Designing a helical minibinder for a gp53-like tail fiber domain

The binder covered a largely hydrophobic face of the target, built from β-strands and bordered by loops. Aromatic and aliphatic side chains filled its middle, while its margins offered backbone groups for hydrogen bonding. The target was a putative tail fiber protein from Enterobacteriaceae containing a gp53-like C-terminal domain, and the binder was a helical protein of 74 residues.

Target sequence: MGSAANQIPDMSFFSSNMSTNGYSKLPGGLIIQWGWFAVDTTNGVVSNKYVNLPIAMPTALLSVIAMFSTQDPSVRTVGFNTALTSRSQVNFTYVTPTTNSIFFIVMGC

Starting binder sequence: MREIMEGFASGDPEKVRKAFKLFLDKVAEMAKSNPSLADKVMRRLRRLAEKAPEALKANPEAAKVMRDFVRARQ

Predicted complex (target, then binder):
């Protein structure tokens, strides 16, 4: 199910993008990008992290969706700061009692 | 997660639809312990439909999955 990062056959390219951060251009100009990043405990304080998108959205970043990848979501939360977010970079904001990972999908055009 | 990403990267409309379905099912599962998550996702999907209607028209199967998710939360 995973991907191999080797020669550039189509599967190798997709596999590289899918094992870390990646994007896909869909019909009608819709672009989906995804990724994940590690975060440390925030000790009850909201923390933030800038995360570069695989590519800049050509026109607009329209939707940011993120969640912690595992464990009890009732004790952790993630969002993003609209004022610090651009077509190429998201400022995620989060609180977590333990080290964890955040998975995100962004959509735009 | 890998199945979701493989679906998005495939370019195949059916696999893209399945990927959105799997992703939104995961959101719904996590929303059982974090109800605001489903509300946030619903709002983000609604914004996408408002701002990029032609893009969703070009992806009718994925659009249906997103619409069903929003409708279930109303």
């Amino acid at each position: 199910m995973g991907s191999a990062a080797n020669q550039i056959p189509d599967m190798s390219f997709f596999s590289s993008n899918m094992s870390t951060n990646g994007y896909s251009k869909l019909p009608g100009g819709l672009i989906i990008q995804w990724g994940w990043f590690a975060v440390d405990t925030t000790n009850g304080v909201v923390s933030n992290k800038y995360v570069n998108l695989p590519i800049a959205m050509p026109t607009a970043l329209l939707s940011v969706i993120a969640m912690f990848s595992t464990q009890d979501p009732s004790v952790r939360t993630v969002g993003f700061n609209t004022a610090l977010t651009s077509r190429s970079q998201v400022n995620f904001t989060y609180v977590t009692p333990t080290t964890n990972s955040i998975f995100f999908i962004v959509m735009g055009c | 997660m890998r199945e979701i990403m493989e679906g998005f990267a495939s370019g195949d409309p059916e696999k893209v639809r399945k990927a959105f379905k799997l992703f939104l099912d995961k959101v719904a599962e996590m929303a059982k312990s974090n109800p605001s998550l489903a509300d946030k996702v619903m709002r983000r999907l609604r914004r996408l439909a408002e701002k990029a209607p032609e893009a969703l028209k070009a992806n009718p199967e994925a659009a249906k999955v997103m619409r069903d998710f929003v409708r279930a939360r109303q």

All structures and effects described here came from computation, with no experimental measurement. Each round altered the current lead, the best design up to that point.

Round 1. Once Leu37Arg was made, the predicted interaction with the target was severely undermined. Leu37, in helix 3 of the binder, had only grazed target Ala66, yet with arginine the binder could not be placed reliably. So slight a contact explained little, though a long, charged side chain may have been hard to accommodate there.

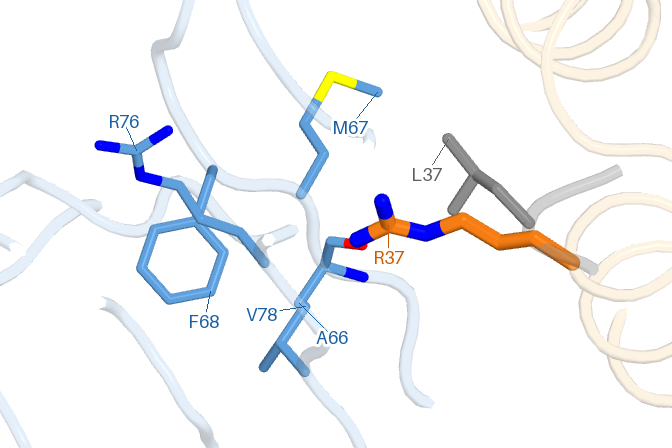
Leu37Arg near target Ala66, Met67 and Phe68, with the old side chain in gray, the new one in orange and target residues in blue. These views use one predicted model apiece and draw its polar contacts as dashes; the text counts only contacts that most of the models share.

Round 2. In the Arg44Met variant, the modelled association with the target was far weaker than in the current lead, still the starting design. Arg44, in binder helix 3, had rested against target Ile65 and Phe80 and hydrogen-bonded through its own backbone to target Ser63. Methionine gave no dependable binding arrangement, suggesting that hydrophobic length alone was insufficient here.

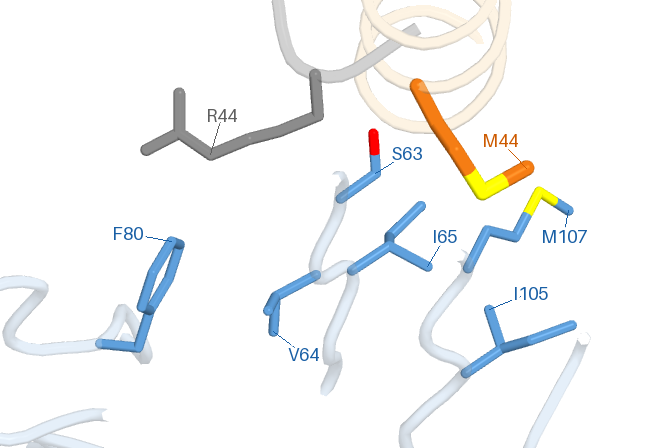
Arg44Met beside target Ser63, Val64, Ile65 and Phe80.

Round 3. The Arg44Gln variant showed greatly improved predicted binding and became the current lead. Glutamine kept arginine's contacts, added packing against target Ser63 and Val64, and hydrogen-bonded to the Val64 backbone. Binder Lys40 also gained hydrogen bonds to target Thr77 and the backbone of Val78. A shorter, neutral amide probably suited this strand's exposed backbone better than arginine did, while supplying the polar group that methionine lacked.

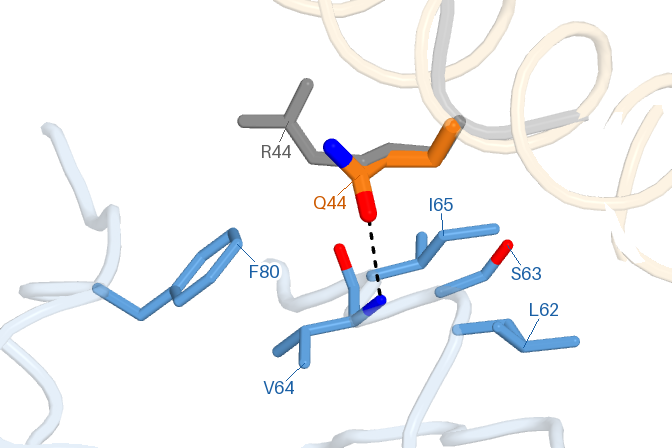
Arg44Gln with target Ser63, Val64, Ile65 and Phe80.

Round 4. Upon the Ala58Gly substitution, the complex was predicted to form much less readily. Ala58, in binder helix 4, had sat against target Pro27, which glycine hardly reached. Binder Phe20 also lost contact with target Ile32, and binder Val27 with target Met67. Removing the methyl group may have cost both local packing and helix stability, since glycine makes a backbone more flexible.

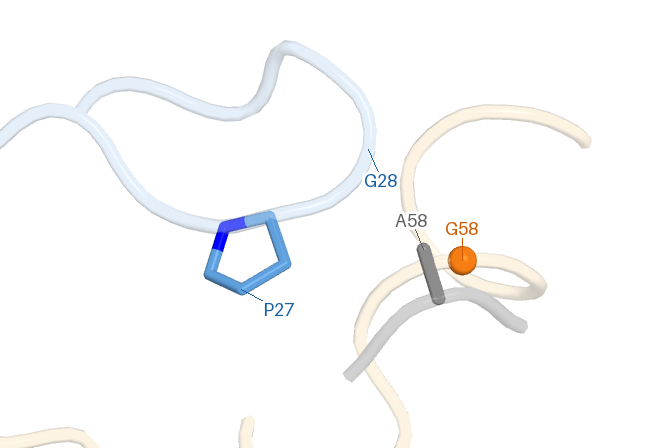
Ala58Gly next to target Pro27 and Gly28.

Round 5. Computed binding affinity following Val16Tyr turned out far lower. Val16, in binder helix 2, had packed against target Leu26, whereas the tyrosine variant found no convincing position on the target. The large phenolic ring was probably too bulky for a space that suited a compact aliphatic group.

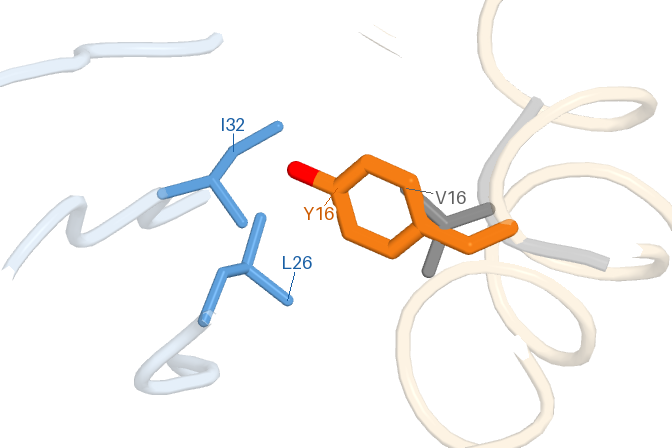
Val16Tyr, laid onto the earlier design's pose, near target Leu26 and Ile32.

Round 6. Once Met1Ala/Ala58Asn was introduced, the modelled interaction was badly undermined. The binder's N-terminal Met1 had lain against target Trp36 and Phe103, and its Ala58 against target Pro27. No trustworthy complex emerged for the variant. Lost hydrophobic cover at position 1 or asparagine's poor helix propensity at position 58 could have been responsible, but the effects were not separated.

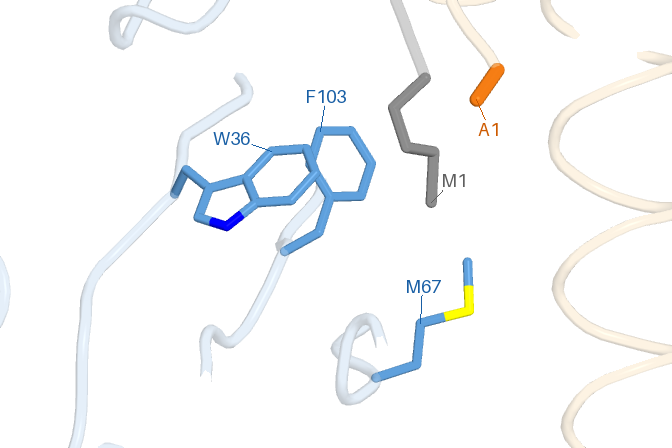
Met1Ala, superimposed on the earlier design's pose, with target Trp36, Met67 and Phe103.

Round 7. In the Val16Asp/Asn34Ile variant, binding was expected to be far weaker than in the current lead. Binder Val16 had contacted target Leu26, and the binder's loop residue Asn34 had contacted target Pro73. The variant's placement was too uncertain to assign new contacts. Burying a carboxylate beside leucine would be costly, although replacing a polar loop residue with isoleucine might also have contributed.

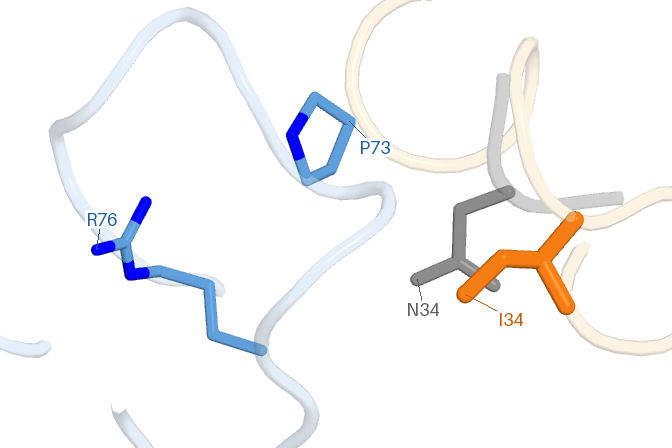
Asn34Ile, overlaid on the earlier design's pose, beside target Pro73 and Arg76.

Round 8. The Met30Gln/Ala55Leu variant showed improved predicted binding, and both substitutions joined Gln44 in the current lead. In binder helix 2, Met30 had touched target Met67 and Pro73; glutamine kept the Pro73 contact and hydrogen-bonded to the backbone of target Phe68. In helix 4, Ala55 had reached only target Leu30, while leucine extended to Gly29 and Cys109 as well. Binder Leu45, Asn59 and Met66 gained contacts with target Ile65, Leu30 and Met107, respectively. The hydrogen bond, the fuller packing or both could have produced the gain.

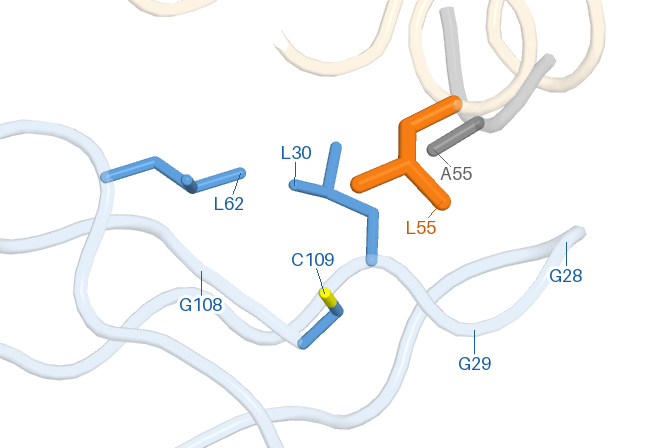
Ala55Leu among target Gly29, Leu30, Leu62 and Cys109.

Round 9. Upon Ala62Met/Arg73Asn, the complex was predicted to form about as readily as before, and the current lead was retained. Neither position in binder helix 5 had made a lasting target contact. Met62 now brushed target Leu26 and Ile32, while Asn73 stayed unengaged. Binder Met5 and Ala9 lost contact with target Trp34, and binder Phe8 lost its hydrogen bond to target Ser24, with little net effect.

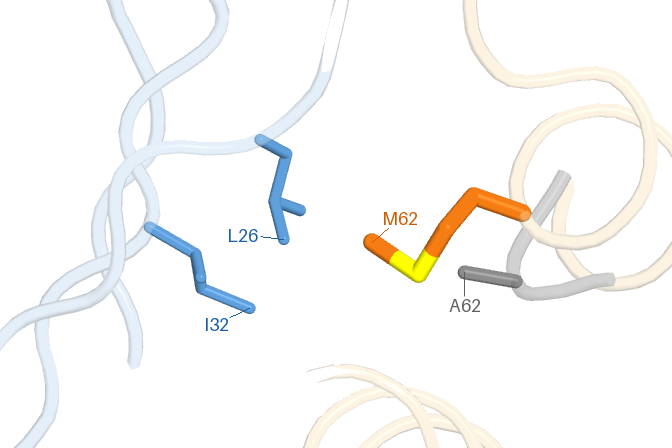
Ala62Met near target Leu26 and Ile32.

Round 10. Predicted affinity following Lys40Thr/Leu48Ile turned out essentially unchanged, so the pair was not kept. In binder helix 3, threonine gave up Lys40's hydrogen bonds to target Thr77 and Val78, while isoleucine preserved Leu48's packing against target Leu62 and Met107. Binder Gln30 gained contact with target Met67, and binder Lys51 parted from target Leu62. The lysine's hydrogen bonds seemed dispensable, perhaps because water competed for them.

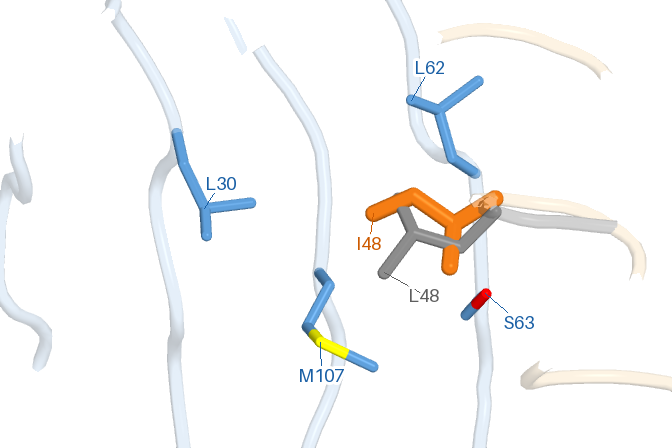
Leu48Ile with target Leu30, Leu62, Ser63 and Met107.

Round 11. Once Gly11Gln/Val16Ile was made, the computed interaction was preserved at about the level of the current lead, which stayed in place. Gly11, in a binder loop, had skimmed target Ser24, and glutamine formed a hydrogen bond to it. Isoleucine met target Leu26 as valine had. Position 16 apparently accepted a slightly larger aliphatic group, and the added hydrogen bond brought no evident benefit.

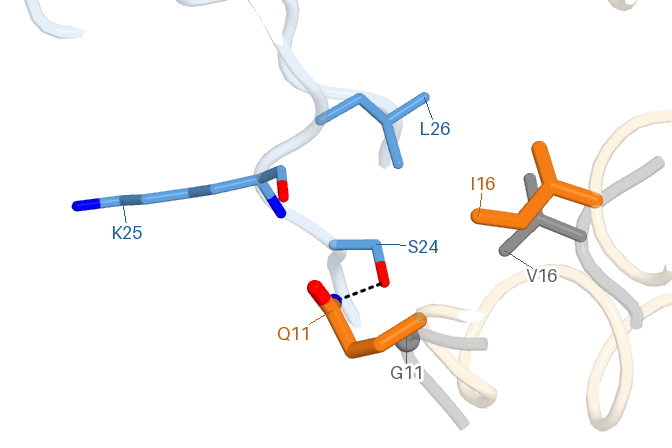
Gly11Gln/Val16Ile alongside target Ser24, Lys25 and Leu26.

Round 12. In the Arg17Ala/Ala62Met variant, modelled binding was stronger than in the current lead, and both substitutions were carried forward. Neither binder position, in helices 2 and 5, held a steady target contact before or after. Elsewhere, binder Phe8, Pro13 and Val16 gained packing against target Phe103, Pro27 and Ile32, respectively, while binder Phe20 left target Ile32 and binder Gln44 and Leu45 left target Ile65. The helices may have settled differently, but direct contacts did not explain the gain or single out either substitution.

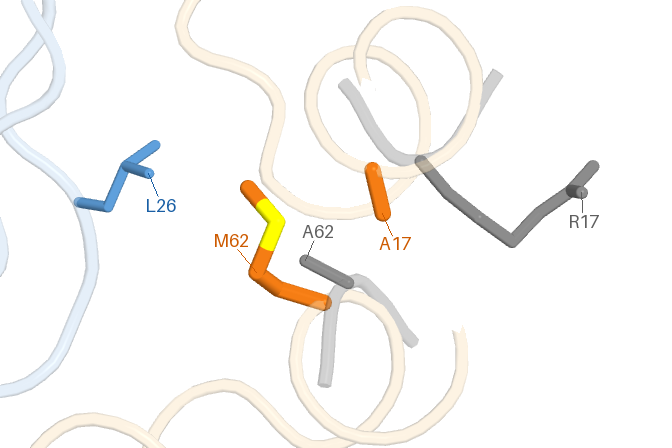
Arg17Ala/Ala62Met shown with target Leu26.

Round 13. The Arg47Ala/Leu55Ser variant showed roughly unchanged predicted binding and was set aside. Arg47, in binder helix 3, had leaned on target Leu62 and hydrogen-bonded to its backbone; alanine scarcely reached it. Binder Ser55 kept target Leu30, lost Gly29 and Cys109, and hydrogen-bonded to the Gly28 backbone. That bond, with renewed contact between binder Gln44 and target Ile65, may have offset the losses.

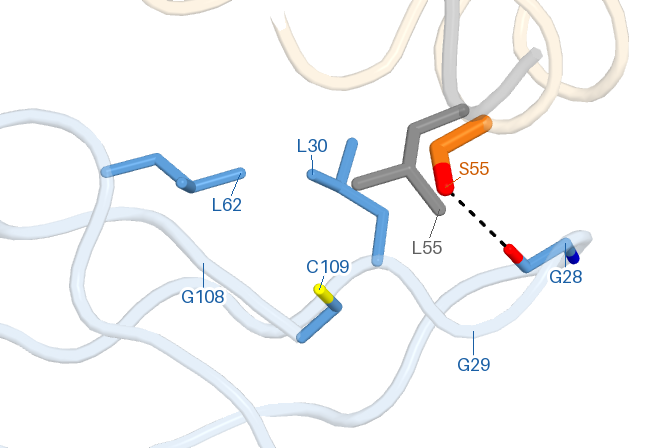
Leu55Ser among target Gly28, Gly29, Leu30 and Cys109.

Round 14. Upon Ala58Glu, the complex was expected to form about as readily, leaving the current lead in place. Glutamate maintained alanine's contact with target Pro27 and also reached Gly28. This binder position thus appeared to have room for a longer, charged residue, perhaps because glutamate, unlike glycine, still supported a helix and offered carbon atoms for packing.

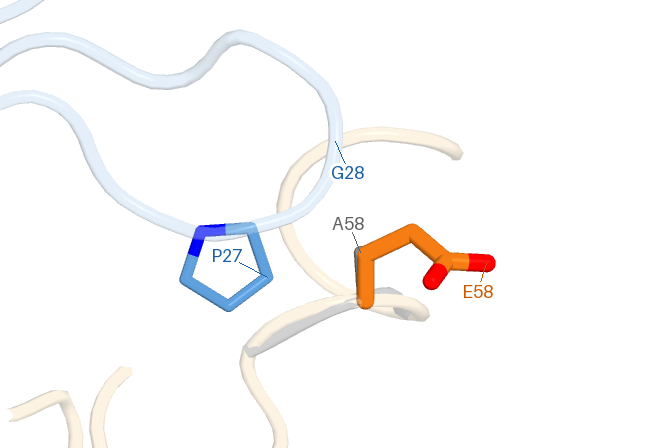
Ala58Glu next to target Pro27 and Gly28.

Round 15. Modelled affinity following Leu37Pro/Leu55Val turned out lower. In the current lead, binder Leu37 lay against target Met67, and proline lost that contact. Binder Val55 retained target Leu30 but fell short of Gly29 and Cys109. Proline may also have disturbed helix 3, although either substitution could have contributed to the decline.

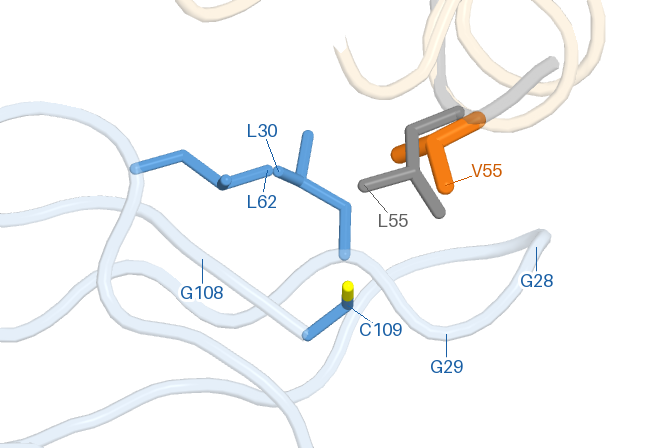
Leu55Val with target Gly29, Leu30 and Cys109.

Round 16. Once Gly11Asn/Phe23Val was introduced, the predicted interaction was largely preserved, and the current lead stood. Binder Asn11 grazed target Ser24 and Lys25, where glycine had grazed Ser24 and Leu26. Phe23, in binder helix 2, had spanned target Ile65, Met67, Phe103 and Ile105; valine reached only Phe103 and Ile105. Binder Phe8 also lost target Phe103. The contacts did not reveal why this reduced packing was tolerated.

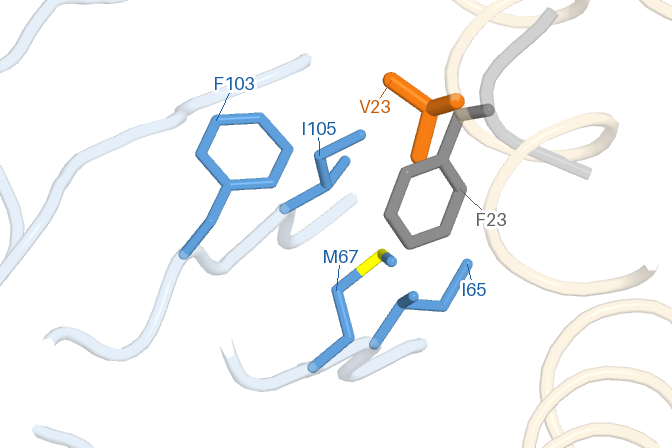
Phe23Val facing target Ile65, Met67, Phe103 and Ile105.

Round 17. In the Phe8Trp variant, computed binding was about as strong as in the current lead, which kept phenylalanine. In binder helix 1, tryptophan retained the backbone hydrogen bond to target Ser24 and the packing against Ile32, Trp34 and Ile105, but lost Phe103. Either aromatic ring seemed to suit this hydrophobic patch, with no advantage from extra size.

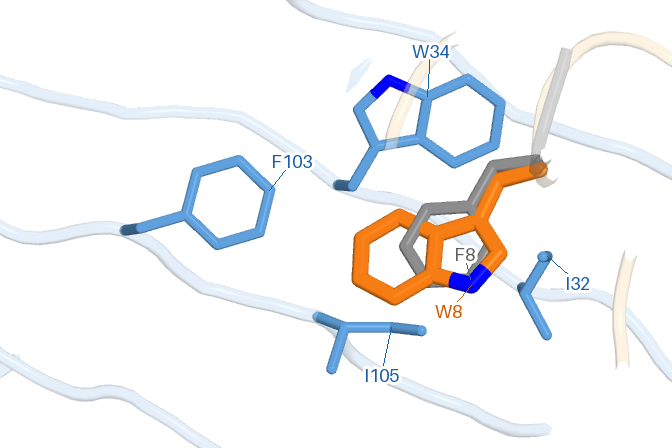
Phe8Trp against target Ile32, Trp34, Phe103 and Ile105.

Round 18. The Met5Gly/Asn59Lys variant showed reduced predicted binding. Met5, in binder helix 1, had covered target Trp34 and Phe103, whereas glycine only brushed Trp34. In a binder loop, Lys59 kept asparagine's packing and hydrogen bond with target Pro27 but exchanged Leu30 for Leu26. The contacts gained in round 12 disappeared, although binder Gln44 regained target Ile65. Lost packing and a looser helix at position 5 were plausible causes, but lysine's share remained unknown.

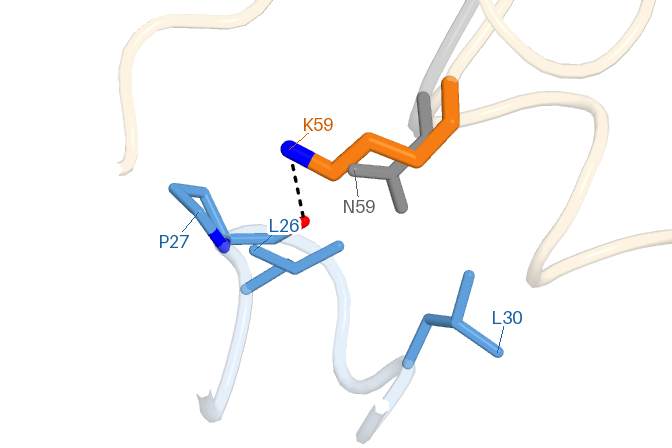
Asn59Lys near target Leu26, Pro27 and Leu30.

The best design overall came from round 12. It carried Arg17Ala/Met30Gln/Arg44Gln/Ala55Leu/Ala62Met and was predicted to bind far better than the starting design.

Final binder sequence: MREIMEGFASGDPEKVAKAFKLFLDKVAEQAKSNPSLADKVMRQLRRLAEKAPELLKANPEMAKVMRDFVRARQ

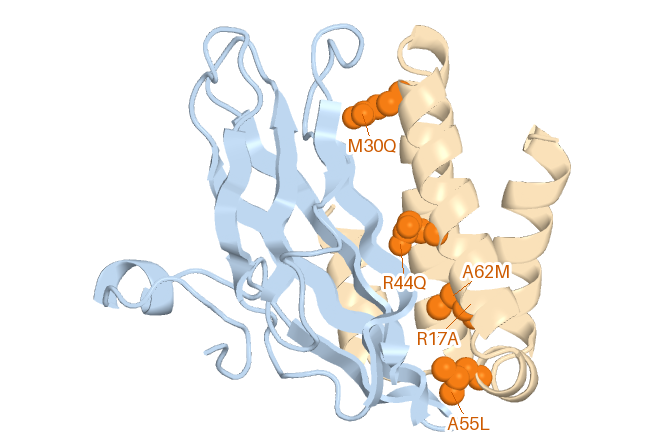
The whole final complex, with the target in pale blue, the binder in pale orange and side chains that differ from the start as orange spheres.

The predictions favored a binder that covered the target's central strands with hydrophobic side chains and met their margins with neutral amides. The clearest preference was glutamine at binder position 44, hydrogen-bonded to the backbone of target Val64. Binder Met5, Phe8, Val16, Phe20, Phe23 and Leu48 supplied much of the hydrophobic cover. Position 8 suited an aromatic ring and position 16 a compact aliphatic group, while valine at 23 and isoleucine at 48 were tolerated in paired substitutions. Binder Gln30 with Leu55, and Ala17 with Met62, were favored as pairs, the latter apparently acting indirectly.

In the binder, the predictions argued most directly against arginine at 37, methionine at 44, tyrosine at 16 and glycine at 58. Evidence from pairs also counselled caution with aspartate at 16, proline at 37, and trimming the methionines at 1 and 5. Hydrogen bonds from positions 11, 40 and 47 appeared optional.